# Binding an Exposed Strand of a Bacterial Spore Coat Polysaccharide Synthesis Protein

An exposed β-strand offers backbone hydrogen bonds to any partner that can lie alongside it, but the partner must also accommodate the side chains on both faces. On this target, a bacterial spore coat polysaccharide synthesis protein, those include hydrophobic groups that favor burial and carboxylates that need water or a polar partner.

Target sequence: MKILSPYQTFEDERGILLGLLNEGNWEEFNYLETKSGLSRGNHYHKLTREFFFIIEGEGEIHIQDEFGLVTEYPFKPKDLFVIEPGENHTFYCKSDTKWINALSKKFDNEAPDIHRR

Starting 90-residue minibinder: MRETARDPEKVKELIKLLEEVAPKYKKKLEEPFKNKNLEGQVIIDPKEDPNYVKVTVTAIQEIAGKDLPVRQVMRIKRKNYEKLVKIVNE

The two are predicted to dock like this:
Amino acid sequence: MKILSPYQTFEDERGILLGLLNEGNWEEFNYLETKSGLSRGNHYHKLTREFFFIIEGEGEIHIQDEFGLVTEYPFKPKDLFVIEPGENHTFYCKSDTKWINALSKKFDNEAPDIHRR
Amino acid sequence: MRETARDPEKVKELIKLLEEVAPKYKKKLEEPFKNKNLEGQVIIDPKEDPNYVKVTVTAIQEIAGKDLPVRQVMRIKRKNYEKLVKIVNE
């Protein structure tokens, strides 16, 4: 998993502008809400990269590699990261979470790029 | 029950043993401790599986200019349990 920083941050008394994505190829954007205590994912993609940005909420991201090692990362508001192909990922939301994602390849209902170990 | 090591010298010794008995994890285990003071812990939990013990290494990792408390969870063959606990209890 690649943990990122905004490519641009501008803040004044009016508020903040965070530059989230300015490179890469992204075909699909989604808004997500996940209730406190619930999880999402527990799968990996063979071809698709996923970008995530946390608007509100906190919890953990569990990444399992091909050797079975699980790395557990905390997440909080304004965190952004990319999940690479081959990375099994599960999100555990400890609070009500509002977030967005972007996919490098559109979801294909006839041939989903979703796999489980 | 669970055994926990927080002593930096015990944590360092445990990391070396984990790299020896589970070399597939070596790169990931080296990353958190490469260039930082060792502020972490190792937790050994024998109850999850009859063939494995769960070992959790917690350390601060510097990622993208942030210091993050990251946990690395691995399954270690149960035959290594006594060696791990012996280090914890030195």

All structures and changes in binding described here are computational predictions, not experimental observations.

The binder's fourth strand pairs with the target through backbone hydrogen bonds, from binder R71 to target E72 and from binder V73 to target V70. The binder's second helix covers target F67 and L69, while its third strand and the following loop meet target I3, L4 and S5. Each candidate makes one or two swaps in the working design, the best binder so far, and is compared with it.

## The strands and their connecting loop

The first candidate carries I44E, at a position in the binder's second strand that has no lasting contact with the target. The modelled interface deteriorates sharply, and no reliable bound arrangement emerges. Contacts do not explain this, although a charge in place of a hydrophobic side chain may disturb the binder's own fold.

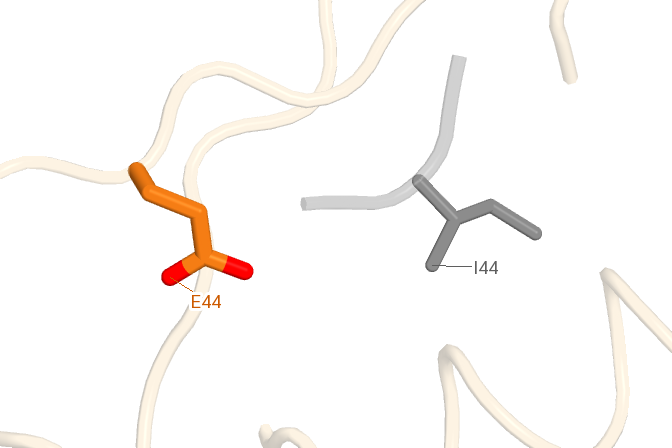
I44E is laid onto the earlier design's pose, with the old side chain gray and the new one orange; target residues, blue in close-ups, are too distant to appear. The close-ups each come from a single predicted structure, whose polar contacts are dashed; the text follows the consensus of the predictions, so the two can differ.

I63V/R71M shortens an isoleucine that rests on target I3 and replaces an arginine that forms salt bridges with target E60 and E72. The pair is computed to be highly unfavorable, leaving the binder's placement uncertain. Lost charge pairing is a plausible cause, but either swap could be responsible.

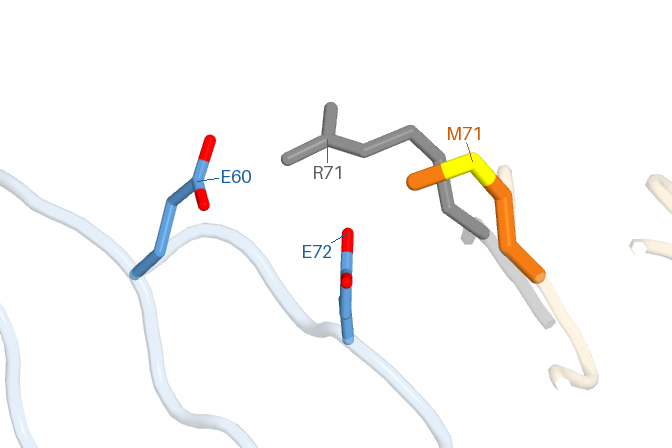
R71M is shown with target E60 and E72.

I63W/A64Y puts aromatic rings at binder I63, which touches target I3, and A64, which touches I3 and L4 and makes a backbone hydrogen bond to S5. The modelled interface deteriorates. W63 still meets target I3, but Y64 lies against L4 and S5 without the hydrogen bond, and binder K66 loses its salt bridge to target D79. The added bulk may displace the loop.

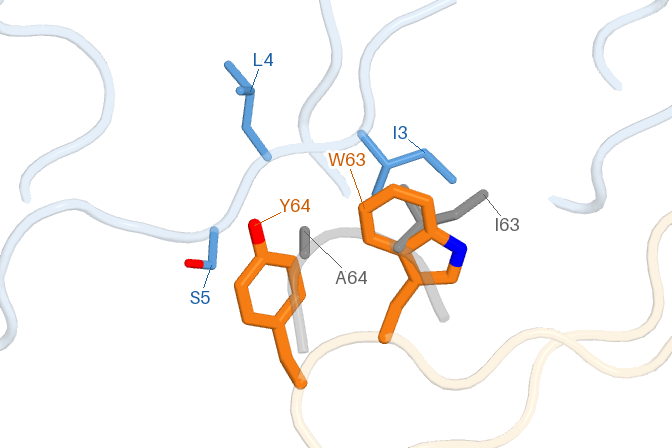
I63W/A64Y appears with target I3, L4 and S5, the old binder laid onto the new pose.

## The paired strand and its flanking contacts

K24Q/E90Q neutralizes a second-helix lysine lying against target F67 and the binder's terminal glutamate, which has no steady partner on the target. The modelled interface improves, and both swaps enter the working design. Q24 keeps the F67 contact and Q90 remains unengaged. A neutral side chain may be easier to bury beside the ring, though neither swap is tested alone.

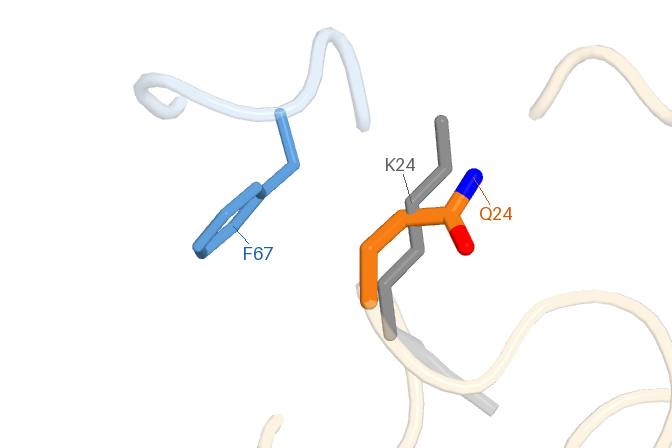
K24Q is shown beside target F67.

A64N/Q72T changes the loop alanine at target I3, L4 and S5, together with a fourth-strand glutamine that lies against target L69 in the starting design. This combination is computed to be strongly unfavorable, and the complex has no dependable geometry. Asparagine may fit the loop poorly, or threonine may suit the strand less well; this candidate cannot distinguish the two.

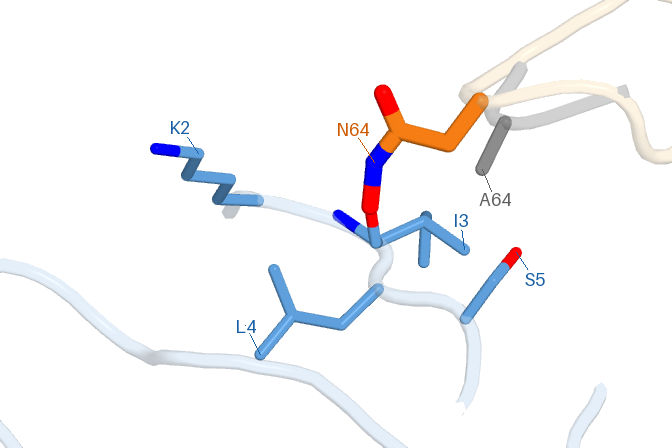
A64N is shown among target K2, I3, L4 and S5.

P69G removes the binder ring that sits against target P74. The modelled interface is essentially unchanged, and the working design keeps proline. Glycine only grazes target E72 and P74, which suggests that the contact between the prolines contributes little.

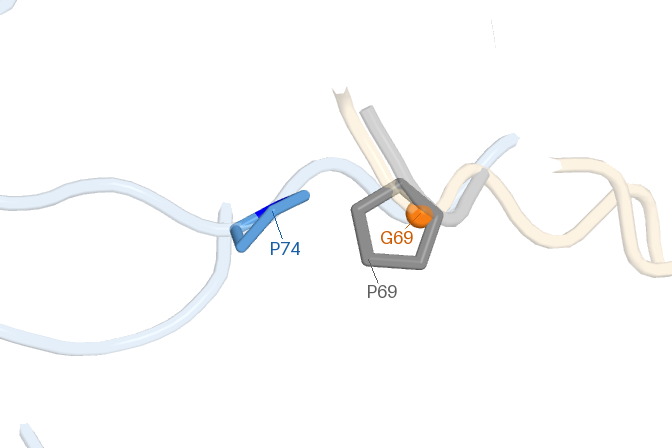
P69G is shown opposite target P74.

Q24Y/V73L enlarges the glutamine beside target F67 and the valine whose backbone pairs with target V70. The result is computed to be unfavorable. Both interactions persist, L73 touches target V70 and E72, and binder Q72 and M74 gain contacts with target T71 and L69, respectively. However, binder R71 loses its salt bridge to target E60 and its packing against E72, so leucine may be crowding the arginine.

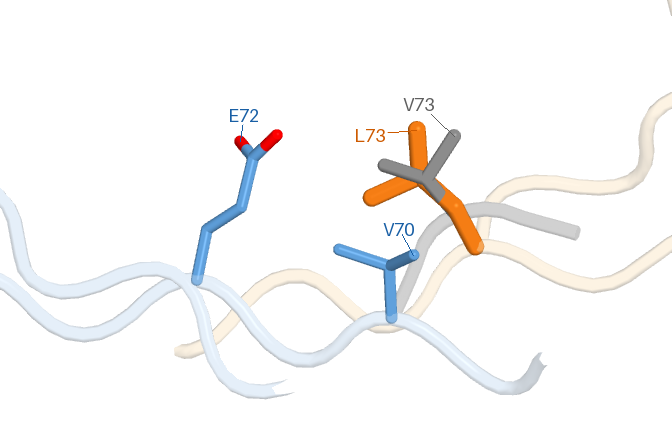
V73L is shown with target V70 and E72.

Q24L/A64I places branched hydrophobic side chains at the F67 contact and in the loop that meets target I3, L4 and S5. The modelled interface deteriorates severely, and the binder cannot be placed with confidence. Every larger residue tried at position 64 has accompanied a loss, hinting at limited room, although L24 may also contribute.

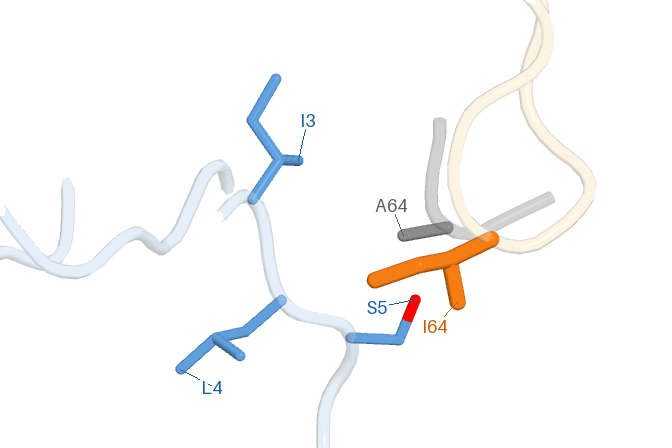
A64I is shown with target I3, L4 and S5.

## The helices

Binder Y25 covers target F67 and L69, and binder K28 also leans on L69. Y25R/K28R turns both into arginine and is computed to be very unfavorable. No trustworthy pose remains to inspect, but charged guanidinium groups probably make a poor cover for this hydrophobic patch.

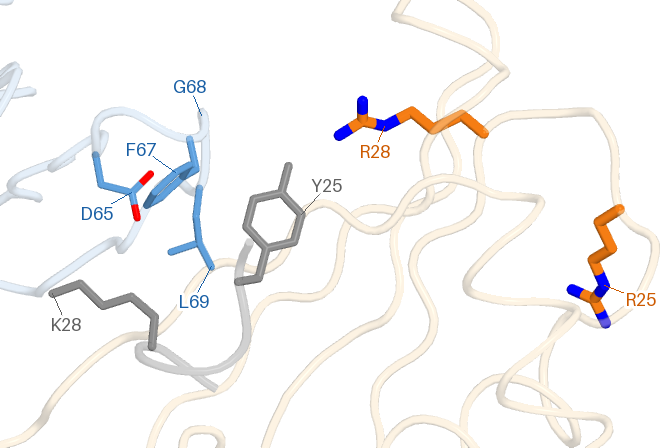
Y25R/K28R is laid onto the earlier design's pose near target D65, F67, G68 and L69.

E19M/F33Y alters a residue in each of the binder's first two helices, neither in sustained contact with the target. The modelled interface improves, and the working design takes up both swaps. M19 and Y33 form no lasting target contacts either, so the interface offers no direct explanation. An effect on the binder's own helix stability or packing is possible.

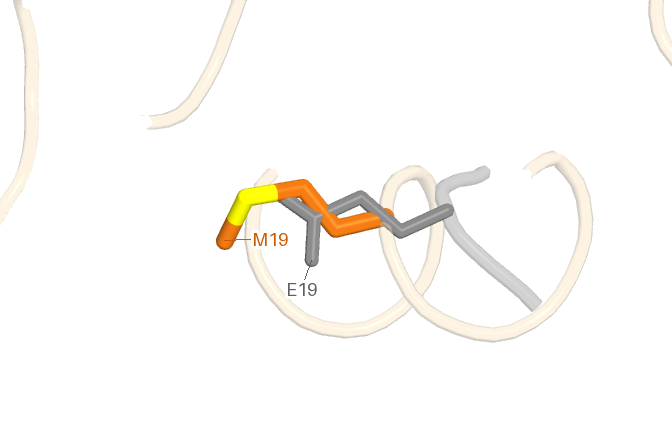
E19M is shown with no target residue near enough to draw.

## Side chains along the paired strand

Y25N/V73I replaces the tyrosine over target F67 and L69 with a small amide and lengthens the valine paired with target V70. A large deterioration of the modelled interface follows, with no well-defined bound position. Loss of the aromatic cover would fit both replacements of Y25, but isoleucine could also crowd the strand.

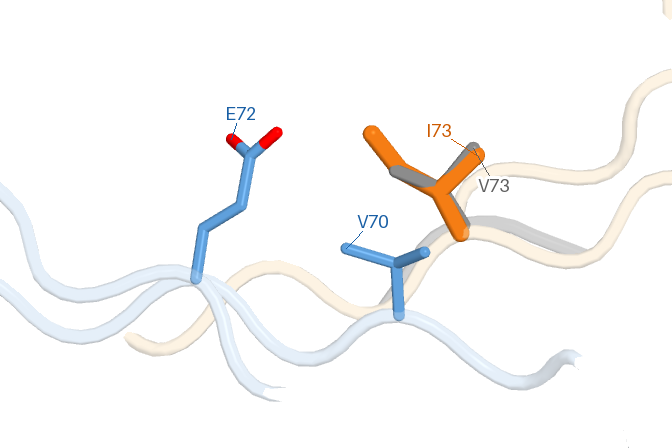
V73I is shown with target V70 and E72.

Q72T now comes alone, replacing a glutamine that only brushes target L69, V70 and T71 in the working design. The swap is computed to be highly unfavorable, and the binder's placement becomes uncertain. Threonine usually suits strands, so its short reach or branching may be the difficulty here. This swap could also account for the A64N/Q72T result, which weakens that evidence against asparagine.

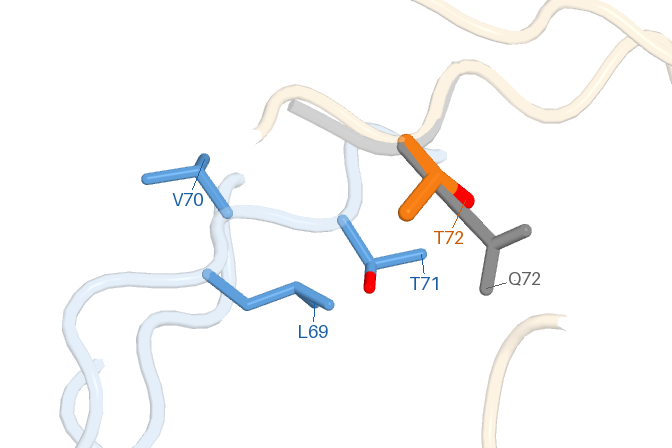
Q72T is shown with target L69, V70 and T71.

P69R/R71N replaces the proline against target P74 and the arginine that, in this working design, forms a salt bridge with target E72. The modelled interface holds about level, and neither swap is kept. R69 makes only glancing contact with target E72 and P74. N71 retains the backbone pairing and packing with E72 and hydrogen-bonds to it, which may compensate for the salt bridge.

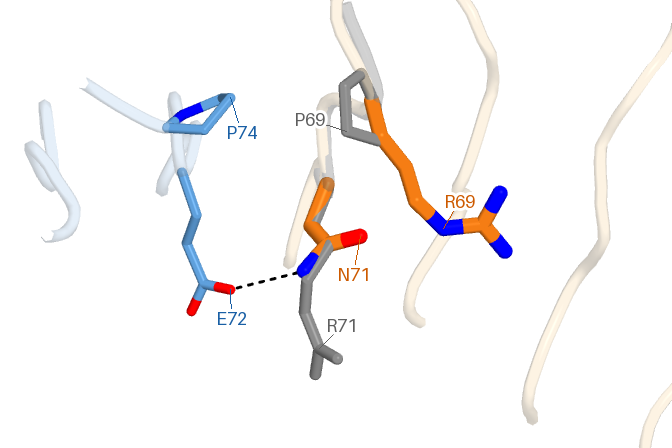
P69R/R71N is shown with target E72 and P74.

Q72W puts an indole in place of the glutamine that skims target L69, V70 and T71. It is computed to be favorable and joins the working design. W72 lies against target L69 and T71, while binder V73 gains contact with target E72 and binder M74 with L69. The broad ring probably covers surface that glutamine and threonine leave open, seating the neighboring residues more closely.

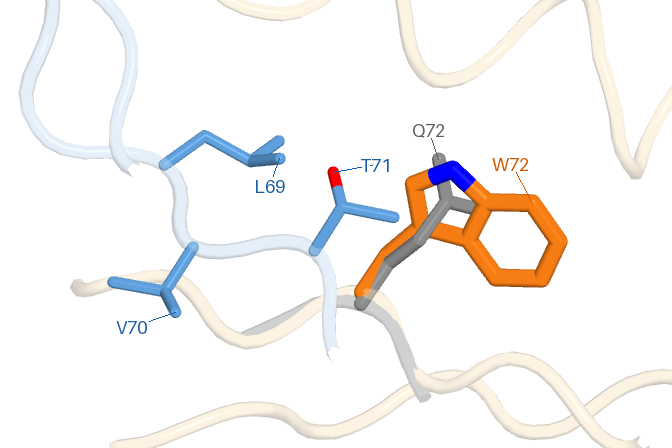
Q72W is shown with target L69, V70 and T71.

V73E introduces a carboxylate where valine pairs with the backbone of target V70 and rests against target E72. The modelled interface deteriorates greatly, and no convincing complex is predicted. Repulsion from target E72, perhaps also from E60, is a likely cause.

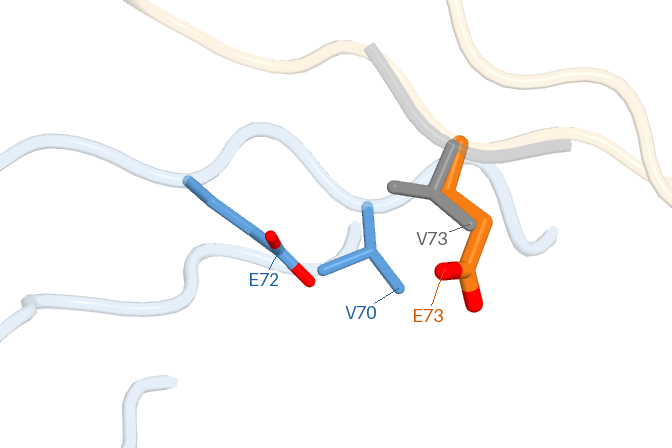
V73E is laid onto the earlier design's pose beside target V70 and E72.

I63W/V73H brings rings to the isoleucine on target I3 and the valine at target V70 and E72. Together they are computed to be unfavorable. W63 reaches target Y73 as well as I3, and H73 keeps the backbone pairing, touches V70 and hydrogen-bonds to E72. Yet binder W72 loses contact with target L69, suggesting that the new interactions come at the expense of a more useful one.

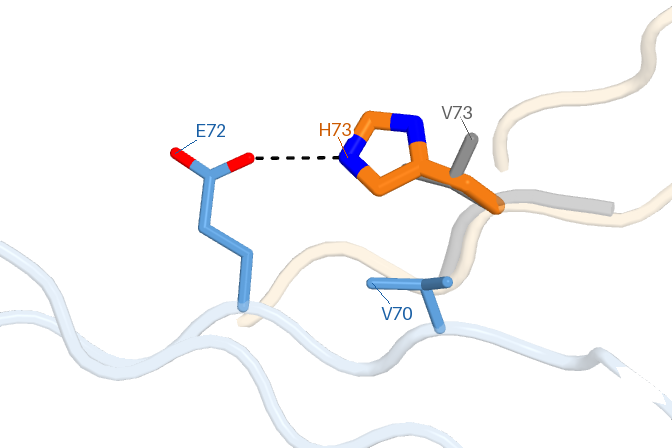
V73H is shown with target V70 and E72.

A64V/V73M enlarges both the alanine at target I3, L4 and S5 and the valine at target V70 and E72. The modelled interface deteriorates. V64 touches the same residues but lacks the backbone hydrogen bond to S5. M73 preserves valine's contacts, while binder R71 loses its salt bridge to target E60, as it did alongside L73. Crowding at either site could explain the loss.

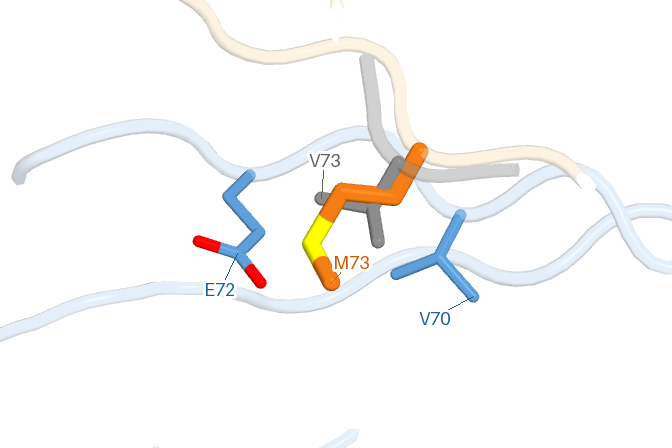
V73M is shown with target V70 and E72.

## The whole interface

The best design carries E19M/K24Q/F33Y/Q72W/E90Q. Its modelled interface is greatly improved over the starting one and is predicted with confidence.

Final sequence: MRETARDPEKVKELIKLLMEVAPQYKKKLEEPYKNKNLEGQVIIDPKEDPNYVKVTVTAIQEIAGKDLPVRWVMRIKRKNYEKLVKIVNQ

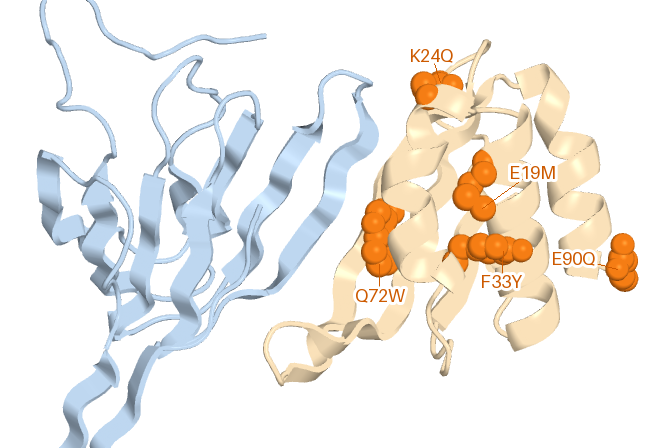
The final complex shows the target in pale blue and the binder in pale orange, with side chains that differ from the start as orange spheres.

The predictions favor a binder strand whose positions 71 and 73 pair with the backbone of target E72 and V70. Position 71 suits a side chain that donates hydrogen bonds: arginine reaches target E60 and E72, and asparagine is tolerated alongside P69R. Position 73 suits a compact valine. Glutamate there is strongly disfavored, and the other larger residues all accompany losses, though only in paired swaps. Between them, position 72 favors tryptophan spread over target L69 and T71, and disfavors threonine. Position 69 is comparatively permissive.

Around this strand, the predictions favor covering target F67 and L69 with binder Q24, an aromatic Y25, K28 and M74. At the other end, binder I63, L68 and a small A64 meet the target's N-terminal loop, with the backbone hydrogen bond to target S5 intact and binder K66 paired with target D79. The models caution against enlarging position 64, removing the ring at 25, placing an acid at 44 even though it lies outside the interface, and adding bulk that gains one contact by displacing another.